How does a binder hold a surface that is greasy in the middle and charged around the edges? That is the problem posed by our target, a NIPSNAP family protein from Pseudomonas. Its helices expose valine, alanine and proline, with arginine, lysine and glutamate close by. Our binder is a nanobody, numbered sequentially along the chain rather than by an antibody scheme. Every structure and outcome here is a computer prediction, untested by experiment.

The target: MITCHVRYIIDPYQLDAFERYARAWIPVVTKMGGQHHGYFLPAEGANNVAYCLFSFSSFADYERYRQETAVDPECVRLVEDASELKFIVSYERSFLRPLLG

The starting nanobody: QVQLQESGGGLVQAGGSLRLSCAGSGRSLSTYNMAWFRQAPGKEREFVSSILRNGNSTVYRDSVKGRFTIARDNAANAVYLQMNSLKPEDTAVYYCAAINFDRQKMYWGQGTQVTVSS

Folding the sequences together gives this model.
């Protein structure tokens, strides 16, 4: 099992747009065979940093997910929204071995 | 920066066919997933079809499935939309899009008009 950790730098004036984007991705990951652990939005401290964690059974399953989302109409619309509104300034993706209890 | 230029639109009678082309310049299209969208007057822009950068997977909106075929030719730096059995409801401006999923970026062409008469 592998866990994808994403650290987002977001536009603090567009937190509502980022939240709508994030809510839409949660069921997509589950539909495509992953386990979503949630988004973690700014609360205290930095007002422009958010985190996301989700897991797949293998890197092969993660790659399949990437290919399916790349052509999926809803996922393409999510990229369209992000490209037009620019609420994601940058991100860093890391792949981790989970230690869950 | 990738630039996209659509062509092949025009006026056609219902039941007819058109082939749209999307030529890329500035960058190779081989690194992008590609999609076609369309927008009719007074309506929101809607997804028509998409294709992976390696060509191995395609998706179609239900209303065009079986009638439209998306294809790519990386040697020609182009993407095509073959549209058969055209209906008046297919009348729209058709847009080509190059998608960089990792950078959350989409690049658009200027559009080509398709008009299907009864």
């Amino acid at each position: 099992m592998i866990t994808c950790h994403v650290r987002y730098i977001i536009d603090p004036y567009q937190l509502d747009a980022f939240e709508r984007y994030a809510r839409a991705w949660i069921p997509v990951v589950t539909k495509m065979g992953g386990q979503h652990h949630g988004y973690f939005l700014p609360a205290e401290g930095a007002n422009n940093v958010a985190y996301c964690l989700f897991s797949f059974s293998s890197f092969a399953d993660y790659e399949r997910y990437r290919q399916e989302t790349a052509v999926d109409p809803e996922c393409v619309r999510l990229v369209e929204d992000a490209s037009e509104l620019k609420f994601i300034v940058s991100y860093e993706r890391s792949f981790l071995r989970p230690l869950l209890g | 920066q990738v630039q996209l230029q659509e062509s092949g639109g025009g006026l056609v009678q219902a039941g007819g066919s058109l082939r749209l082309s999307c030529a890329g310049s500035g960058r190779s299209l081989s690194t992008y997933n590609m999609a076609w969208f369309r927008q009719a007057p007074g309506k929101e822009r809607e997804f028509v079809s998409s294709i992976l950068r390696n060509g191995n997977s395609t998706v179609y909106r239900d209303s065009v499935k079986g009638r439209f075929t998306i294809a790519r030719d990386n040697a020609a730096n182009a993407v095509y939309l073959q549209m058969n059995s055209l209906k008046p409801e297919d009348t729209a401006v058709y847009y080509c899009a190059a998608i960089n999923f990792d950078r959350q970026k989409m690049y658009w062409g200027q559009g080509t008009q398709v008009t299907v008469s009864s």

At the outset, the binder's CDR2 sits against target V71. Its CDR3 runs across target V76 and V79 and reaches the strand carrying Y91 and R93, while framework residues F37, F47 and W108 touch target V76, P73 and E80, respectively. Each variant is built on the best design so far, which we call the parent sequence. Mutations are always in the binder.

We begin with N33R+S50T, whose modelled interface is far worse than that of the parent sequence. In CDR1, N33 only grazes target A70, but S50 in CDR2 lies against target V71 and hydrogen bonds to its backbone. The variant has no reliable placement on the target, so we cannot tell whether the long arginine or the extra methyl group is responsible.

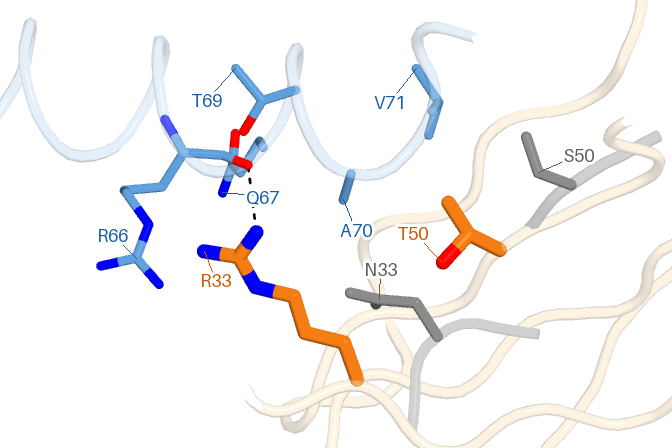
N33R+S50T near target R66, A70 and V71, with old side chains gray, new ones orange and target residues blue. The close-ups each come from a single predicted structure, whose polar contacts are dashed; only those that persist from model to model count as bonds in the text.

Applied to this binder, S57I is predicted to benefit binding. The CDR2 serine hardly reaches target V71, whereas isoleucine packs against both V71 and Q67. A larger, nonpolar side chain plausibly covers surface that serine leaves exposed. We carry S57I forward in the parent sequence.

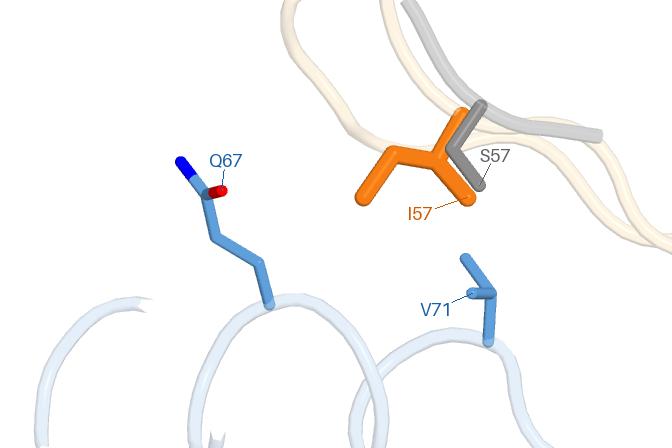
S57I with target Q67 and V71.

Introducing Q104E leaves predicted affinity about where it is. This CDR3 glutamine hydrogen bonds to target Y21 and rests on A82. Glutamate keeps the Y21 bond and trades the A82 contact for a backbone hydrogen bond with S83. The site seems to tolerate a negative charge without rewarding it, and we keep glutamine.

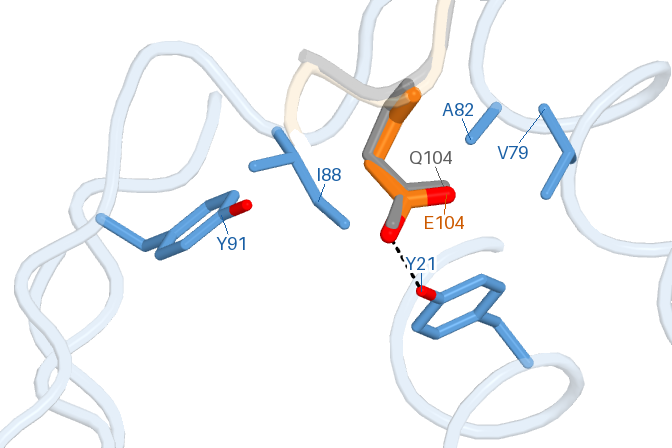
Q104E with target Y21, A82 and I88.

With I57V+F101L, modelled binding suffers badly. Valine at 57 loses target Q67 and scarcely meets V71. In CDR3, F101 spreads across target W25, T69, A70, C75 and V79, while leucine retains only A70 and V79. Both side chains shrink and both give up packing, so either could account for the loss.

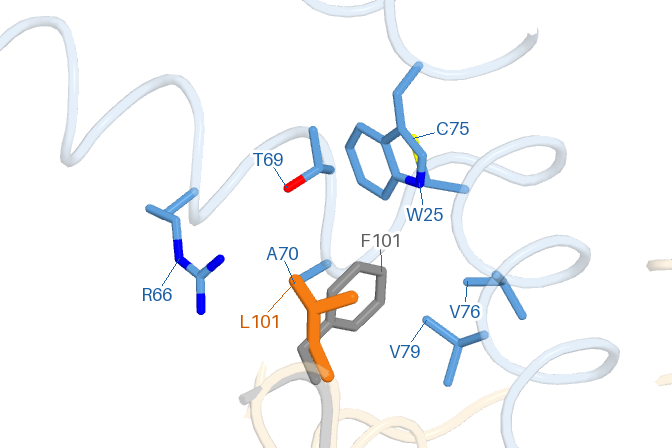
F101L with target W25, T69, A70, C75 and V79.

With Q104W in place, the binder is predicted to match the parent sequence. Tryptophan keeps the Y21 hydrogen bond and the A82 contact, and adds packing with target Y8, V79, I88 and Y91. There is evidently room for a large ring, but the contacts do not explain why it brings no gain. Glutamine stays.

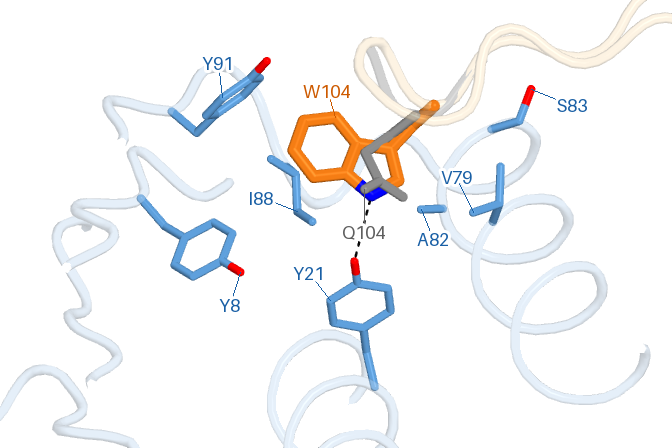
Q104W among target Y8, Y21, V79, A82, I88 and Y91.

For N33Y+I51V, the computed interface is far poorer than the parent's. N33 only brushes target A70, and I51 in CDR2 only brushes V71, yet the variant finds no dependable binding position. Tyrosine may crowd the interface, or valine may support the loop less well; the pair cannot tell us which.

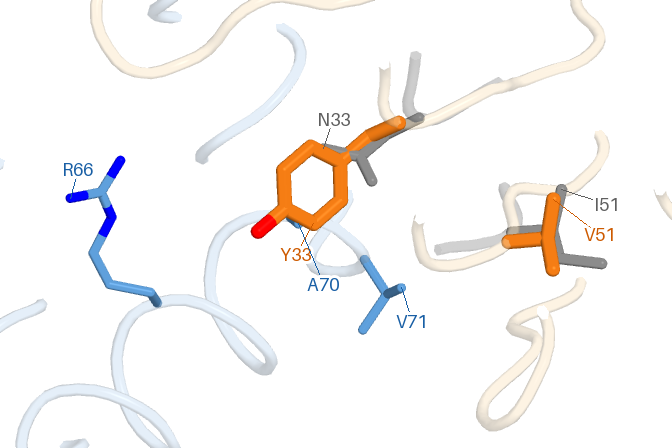
N33Y+I51V near target R66, A70 and V71.

D102E+Q104R is predicted to be about neutral for binding. In the parent, D102 of CDR3 forms a salt bridge with target R66 and a backbone hydrogen bond to Y91. Glutamate keeps both, and adds a salt bridge to R93 and a further bond to Y91. Arginine at 104 preserves glutamine's contacts with target Y21 and A82. The essential chemistry looks conserved, and the parent stands.

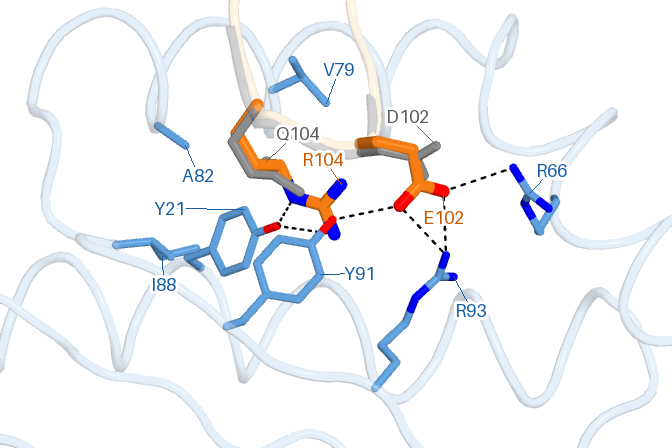
D102E+Q104R with target Y21, R66, A82, Y91 and R93.

Introducing I51L+I99M sharply lowers predicted affinity. Locally, little changes: residue 51 still skims target V71, and residue 99 in CDR3 still packs on V76. Elsewhere, though, binder I57 loses Q67 and V71, F101 loses W25, and binder R103 comes near the like charge of target R66. These modest substitutions may be shifting how the loops sit.

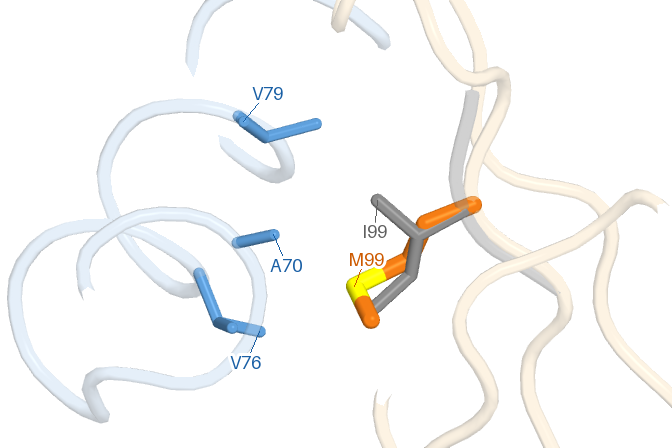
I99M with target A70, V76 and V79.

As for L52Y+F101L, predicted binding weakens. Tyrosine at 52 in CDR2 keeps leucine's contacts with target Q67 and V71 and adds A70. Leucine at 101, however, holds only A70 out of the broad patch that phenylalanine covers. That lost packing is a reasonable suspect, although F101L again comes with a second mutation.

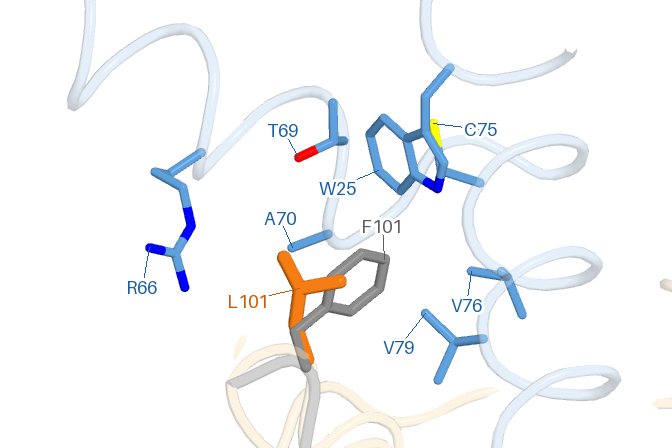
F101L with target W25, T69, A70, C75 and V79.

With I99H+D102A in place, the binder is expected to underperform the parent sequence. Histidine leaves target V76 for A70 and V79, hydrogen bonding to the A70 backbone. Alanine cannot form the salt bridge to R66, and the backbone bond to Y91 goes too. The new contacts apparently do not repay these losses.

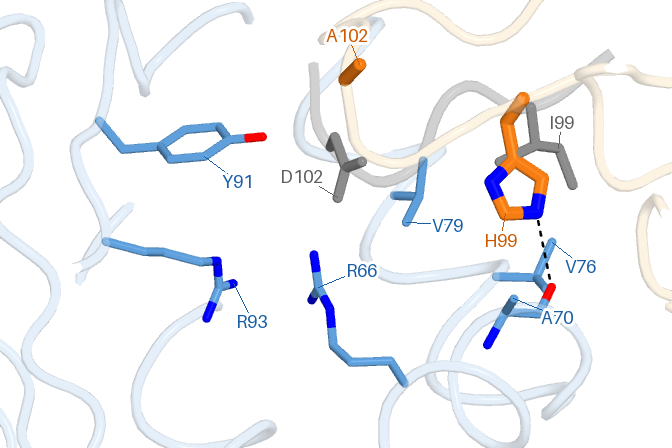
I99H+D102A with target R66, A70, V76, V79 and Y91.

The modelled interface for I51R is worse than that of the parent sequence. Isoleucine and arginine alike make only glancing contact with target V71, but binder I57 now loses its packing there. Residue 51 typically points into the nanobody's core, where a charge is unwelcome, so I would infer an indirect effect on CDR2.

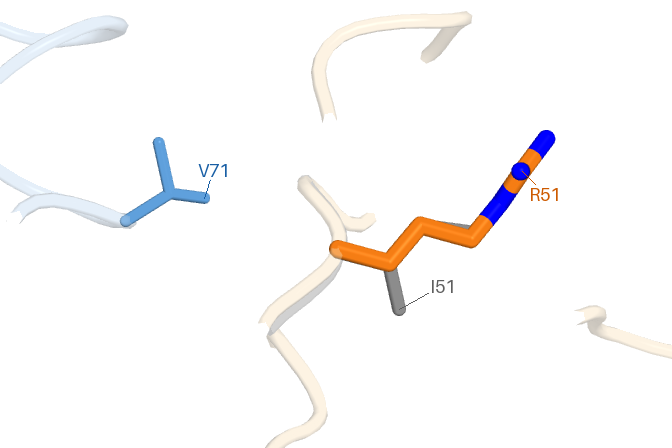
I51R near target V71.

Applied alone, S50K is predicted to be severely detrimental to binding. Serine fits against target V71 and bonds to its backbone; with lysine, no trustworthy complex emerges. A long, charged side chain probably cannot be accommodated where that small hydroxyl sits.

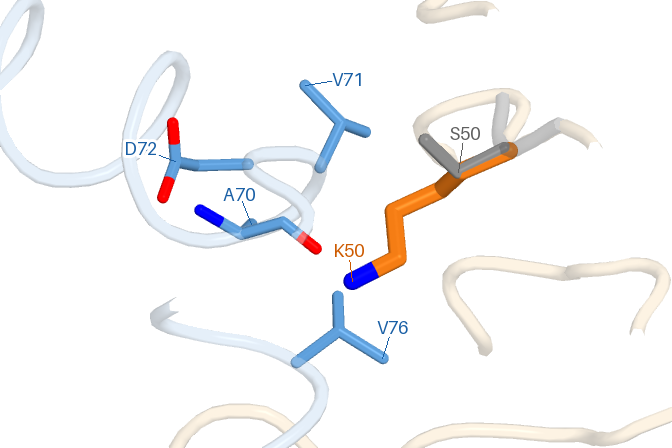
S50K laid onto the parent's pose, with target A70, V71, D72 and V76.

Introducing K105V+M106Y greatly reduces predicted affinity. In CDR3, K105 has only faint contact with the target, but M106 lies along target V76, V79 and E80 and makes a backbone hydrogen bond to S83. The variant's placement is too uncertain to interpret. A rigid ring may fit this helix less well than flexible methionine, though valine could also contribute.

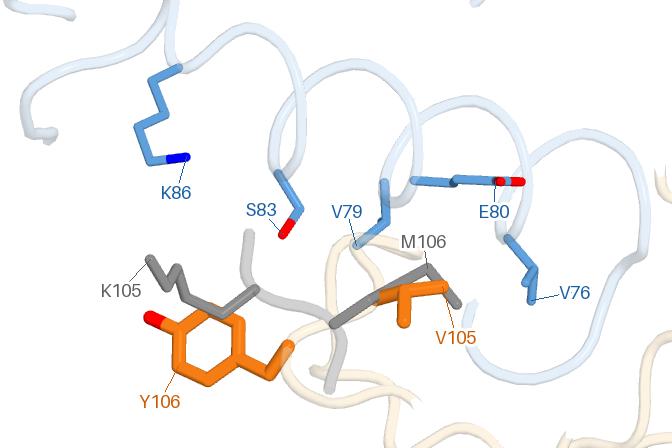
K105V+M106Y laid onto the parent's pose, with target V76, V79, E80, S83 and K86.

In the case of S50N+D102L, computed binding falls steeply. The pair replaces both the serine bonded to target V71 and the aspartate paired with target R66, and no convincing pose remains. Asparagine is bulkier than serine, and leucine offers arginine no countercharge, so either could be at fault.

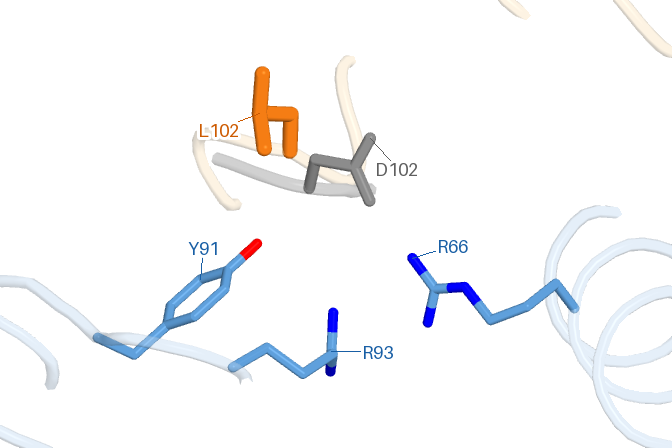
D102L near target R66, Y91 and R93.

With I99M+M106I in place, the binder is predicted to fall far short of the parent sequence. Methionine at 99 still meets target V76. Isoleucine at 106 keeps only E80, giving up V76, V79 and the S83 bond, while binder F101 loses target W25 and T69. CDR3 seems to seat differently, but I99M also appears in an earlier poor variant, so we cannot single out M106I.

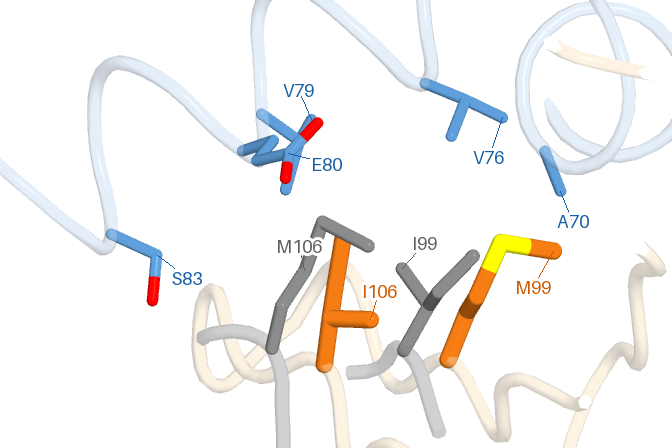
I99M+M106I with target V76, V79, E80 and S83.

For F101R+K105E, the predicted interface is better than the parent's. Arginine retains phenylalanine's packing on target W25 and V79 and adds hydrogen bonds to T69 and the R66 backbone, despite lying near R66's positive charge. Its long chain and polar tip may suit this mixed surface. Glutamate at 105 makes little contact, but removes a positive charge near target K86. Either could help, and both enter the parent sequence.

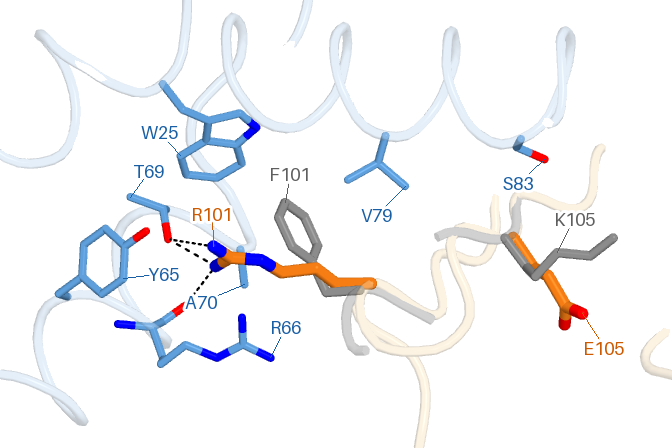
F101R+K105E with target W25, R66, T69, V79 and S83.

Applied to this new parent, R101P is predicted to harm binding. Arginine's packing and its hydrogen bonds to target R66 and T69 disappear, and proline makes no consistent contact. Proline also constrains the backbone, so the cost may reflect loop shape as well as lost reach.

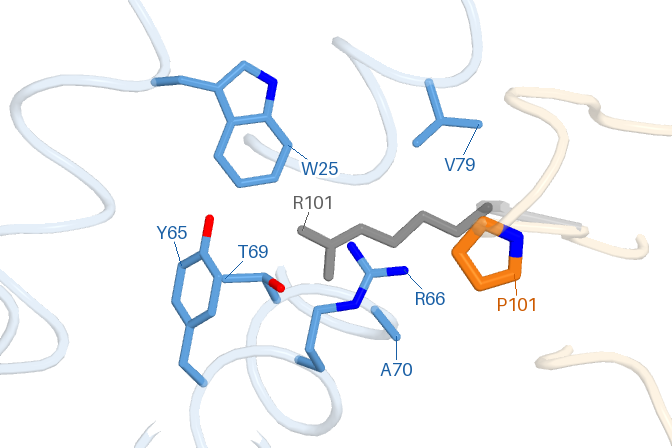
R101P with target W25, R66, T69 and V79.

Introducing L52N+V59T lowers modelled affinity. Asparagine largely gives up leucine's packing on target Q67 and V71. Threonine at 59, also in CDR2, keeps valine's contacts with V71 and P73 and adds a hydrogen bond to the V71 backbone. Making this nonpolar cover more polar appears to cost more than the bond returns.

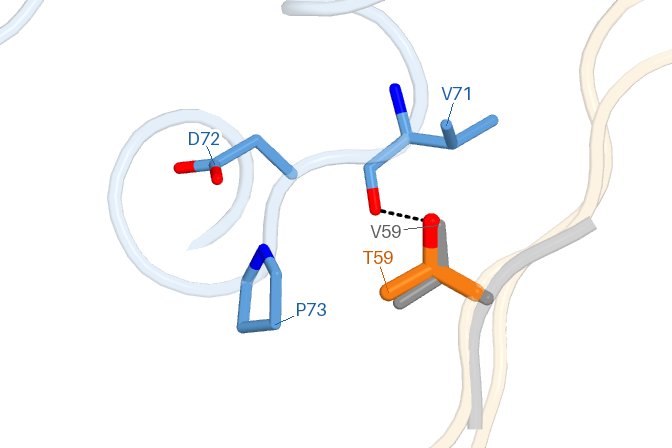
V59T with target V71, D72 and P73.

With R103E+Q104L, predicted binding improves. Neither arginine nor glutamate at 103 makes steady contact with the target. Leucine at 104 gives up the Y21 hydrogen bond and packs on target A82, I88 and Y91, while binder E105 gains a salt bridge with K86 and R101 loses W25 and V79. Since tryptophan also reaches I88 and Y91 without benefit, packing alone is an incomplete explanation; the charge reversal may matter too. We keep both mutations.

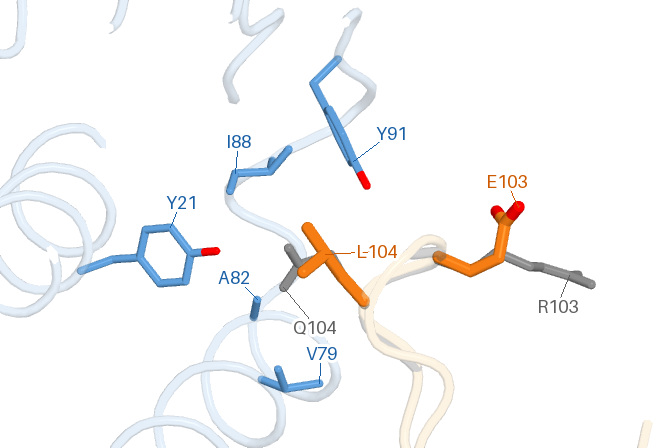
R103E+Q104L with target Y21, A82, I88 and Y91.

That gives us the best design overall, S57I+F101R+R103E+Q104L+K105E. It has a confidently modelled interface and is predicted to bind far better than the starting nanobody.

Its sequence: QVQLQESGGGLVQAGGSLRLSCAGSGRSLSTYNMAWFRQAPGKEREFVSSILRNGNITVYRDSVKGRFTIARDNAANAVYLQMNSLKPEDTAVYYCAAINRDELEMYWGQGTQVTVSS

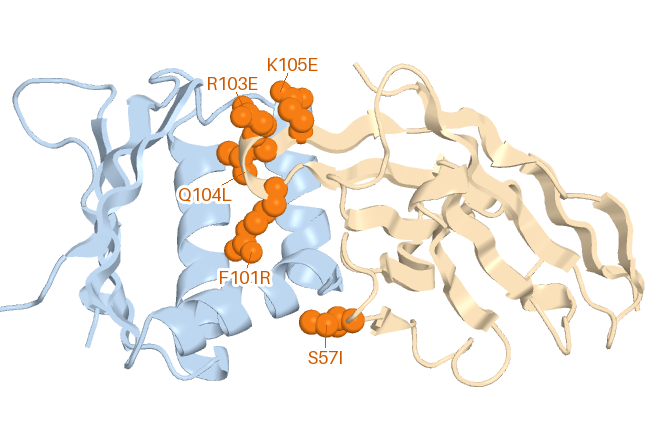
The final complex, with the target pale blue, the binder pale orange and the side chains that differ from the start as orange spheres.

So what does this target want? Around target V71, the predictions favor a small serine at binder position 50, bonded to the backbone, with nonpolar cover from L52, I57 and V59. Of the mutations we keep, only S57I shows its benefit in isolation. Along target V76, V79 and E80, they favor retaining I99 and M106, supported by the framework's F37 and W108 and a salt bridge from binder R45 to E80.

In the rest of CDR3, they favor a side chain with reach at 101, such as arginine bonding to target R66 and T69, and an acid at 102 facing R66 and R93. Position 104 tolerates varied chemistry, and the best design has leucine there, flanked by glutamates, with E105 meeting target K86.

The predictions argue against lysine at 50, arginine at 51 and proline at 101. On evidence from paired mutations, they also discourage other substitutions at 50 and 51, bulky residues at 33, leucine at 101, losing the acid at 102, and replacing I99 or M106.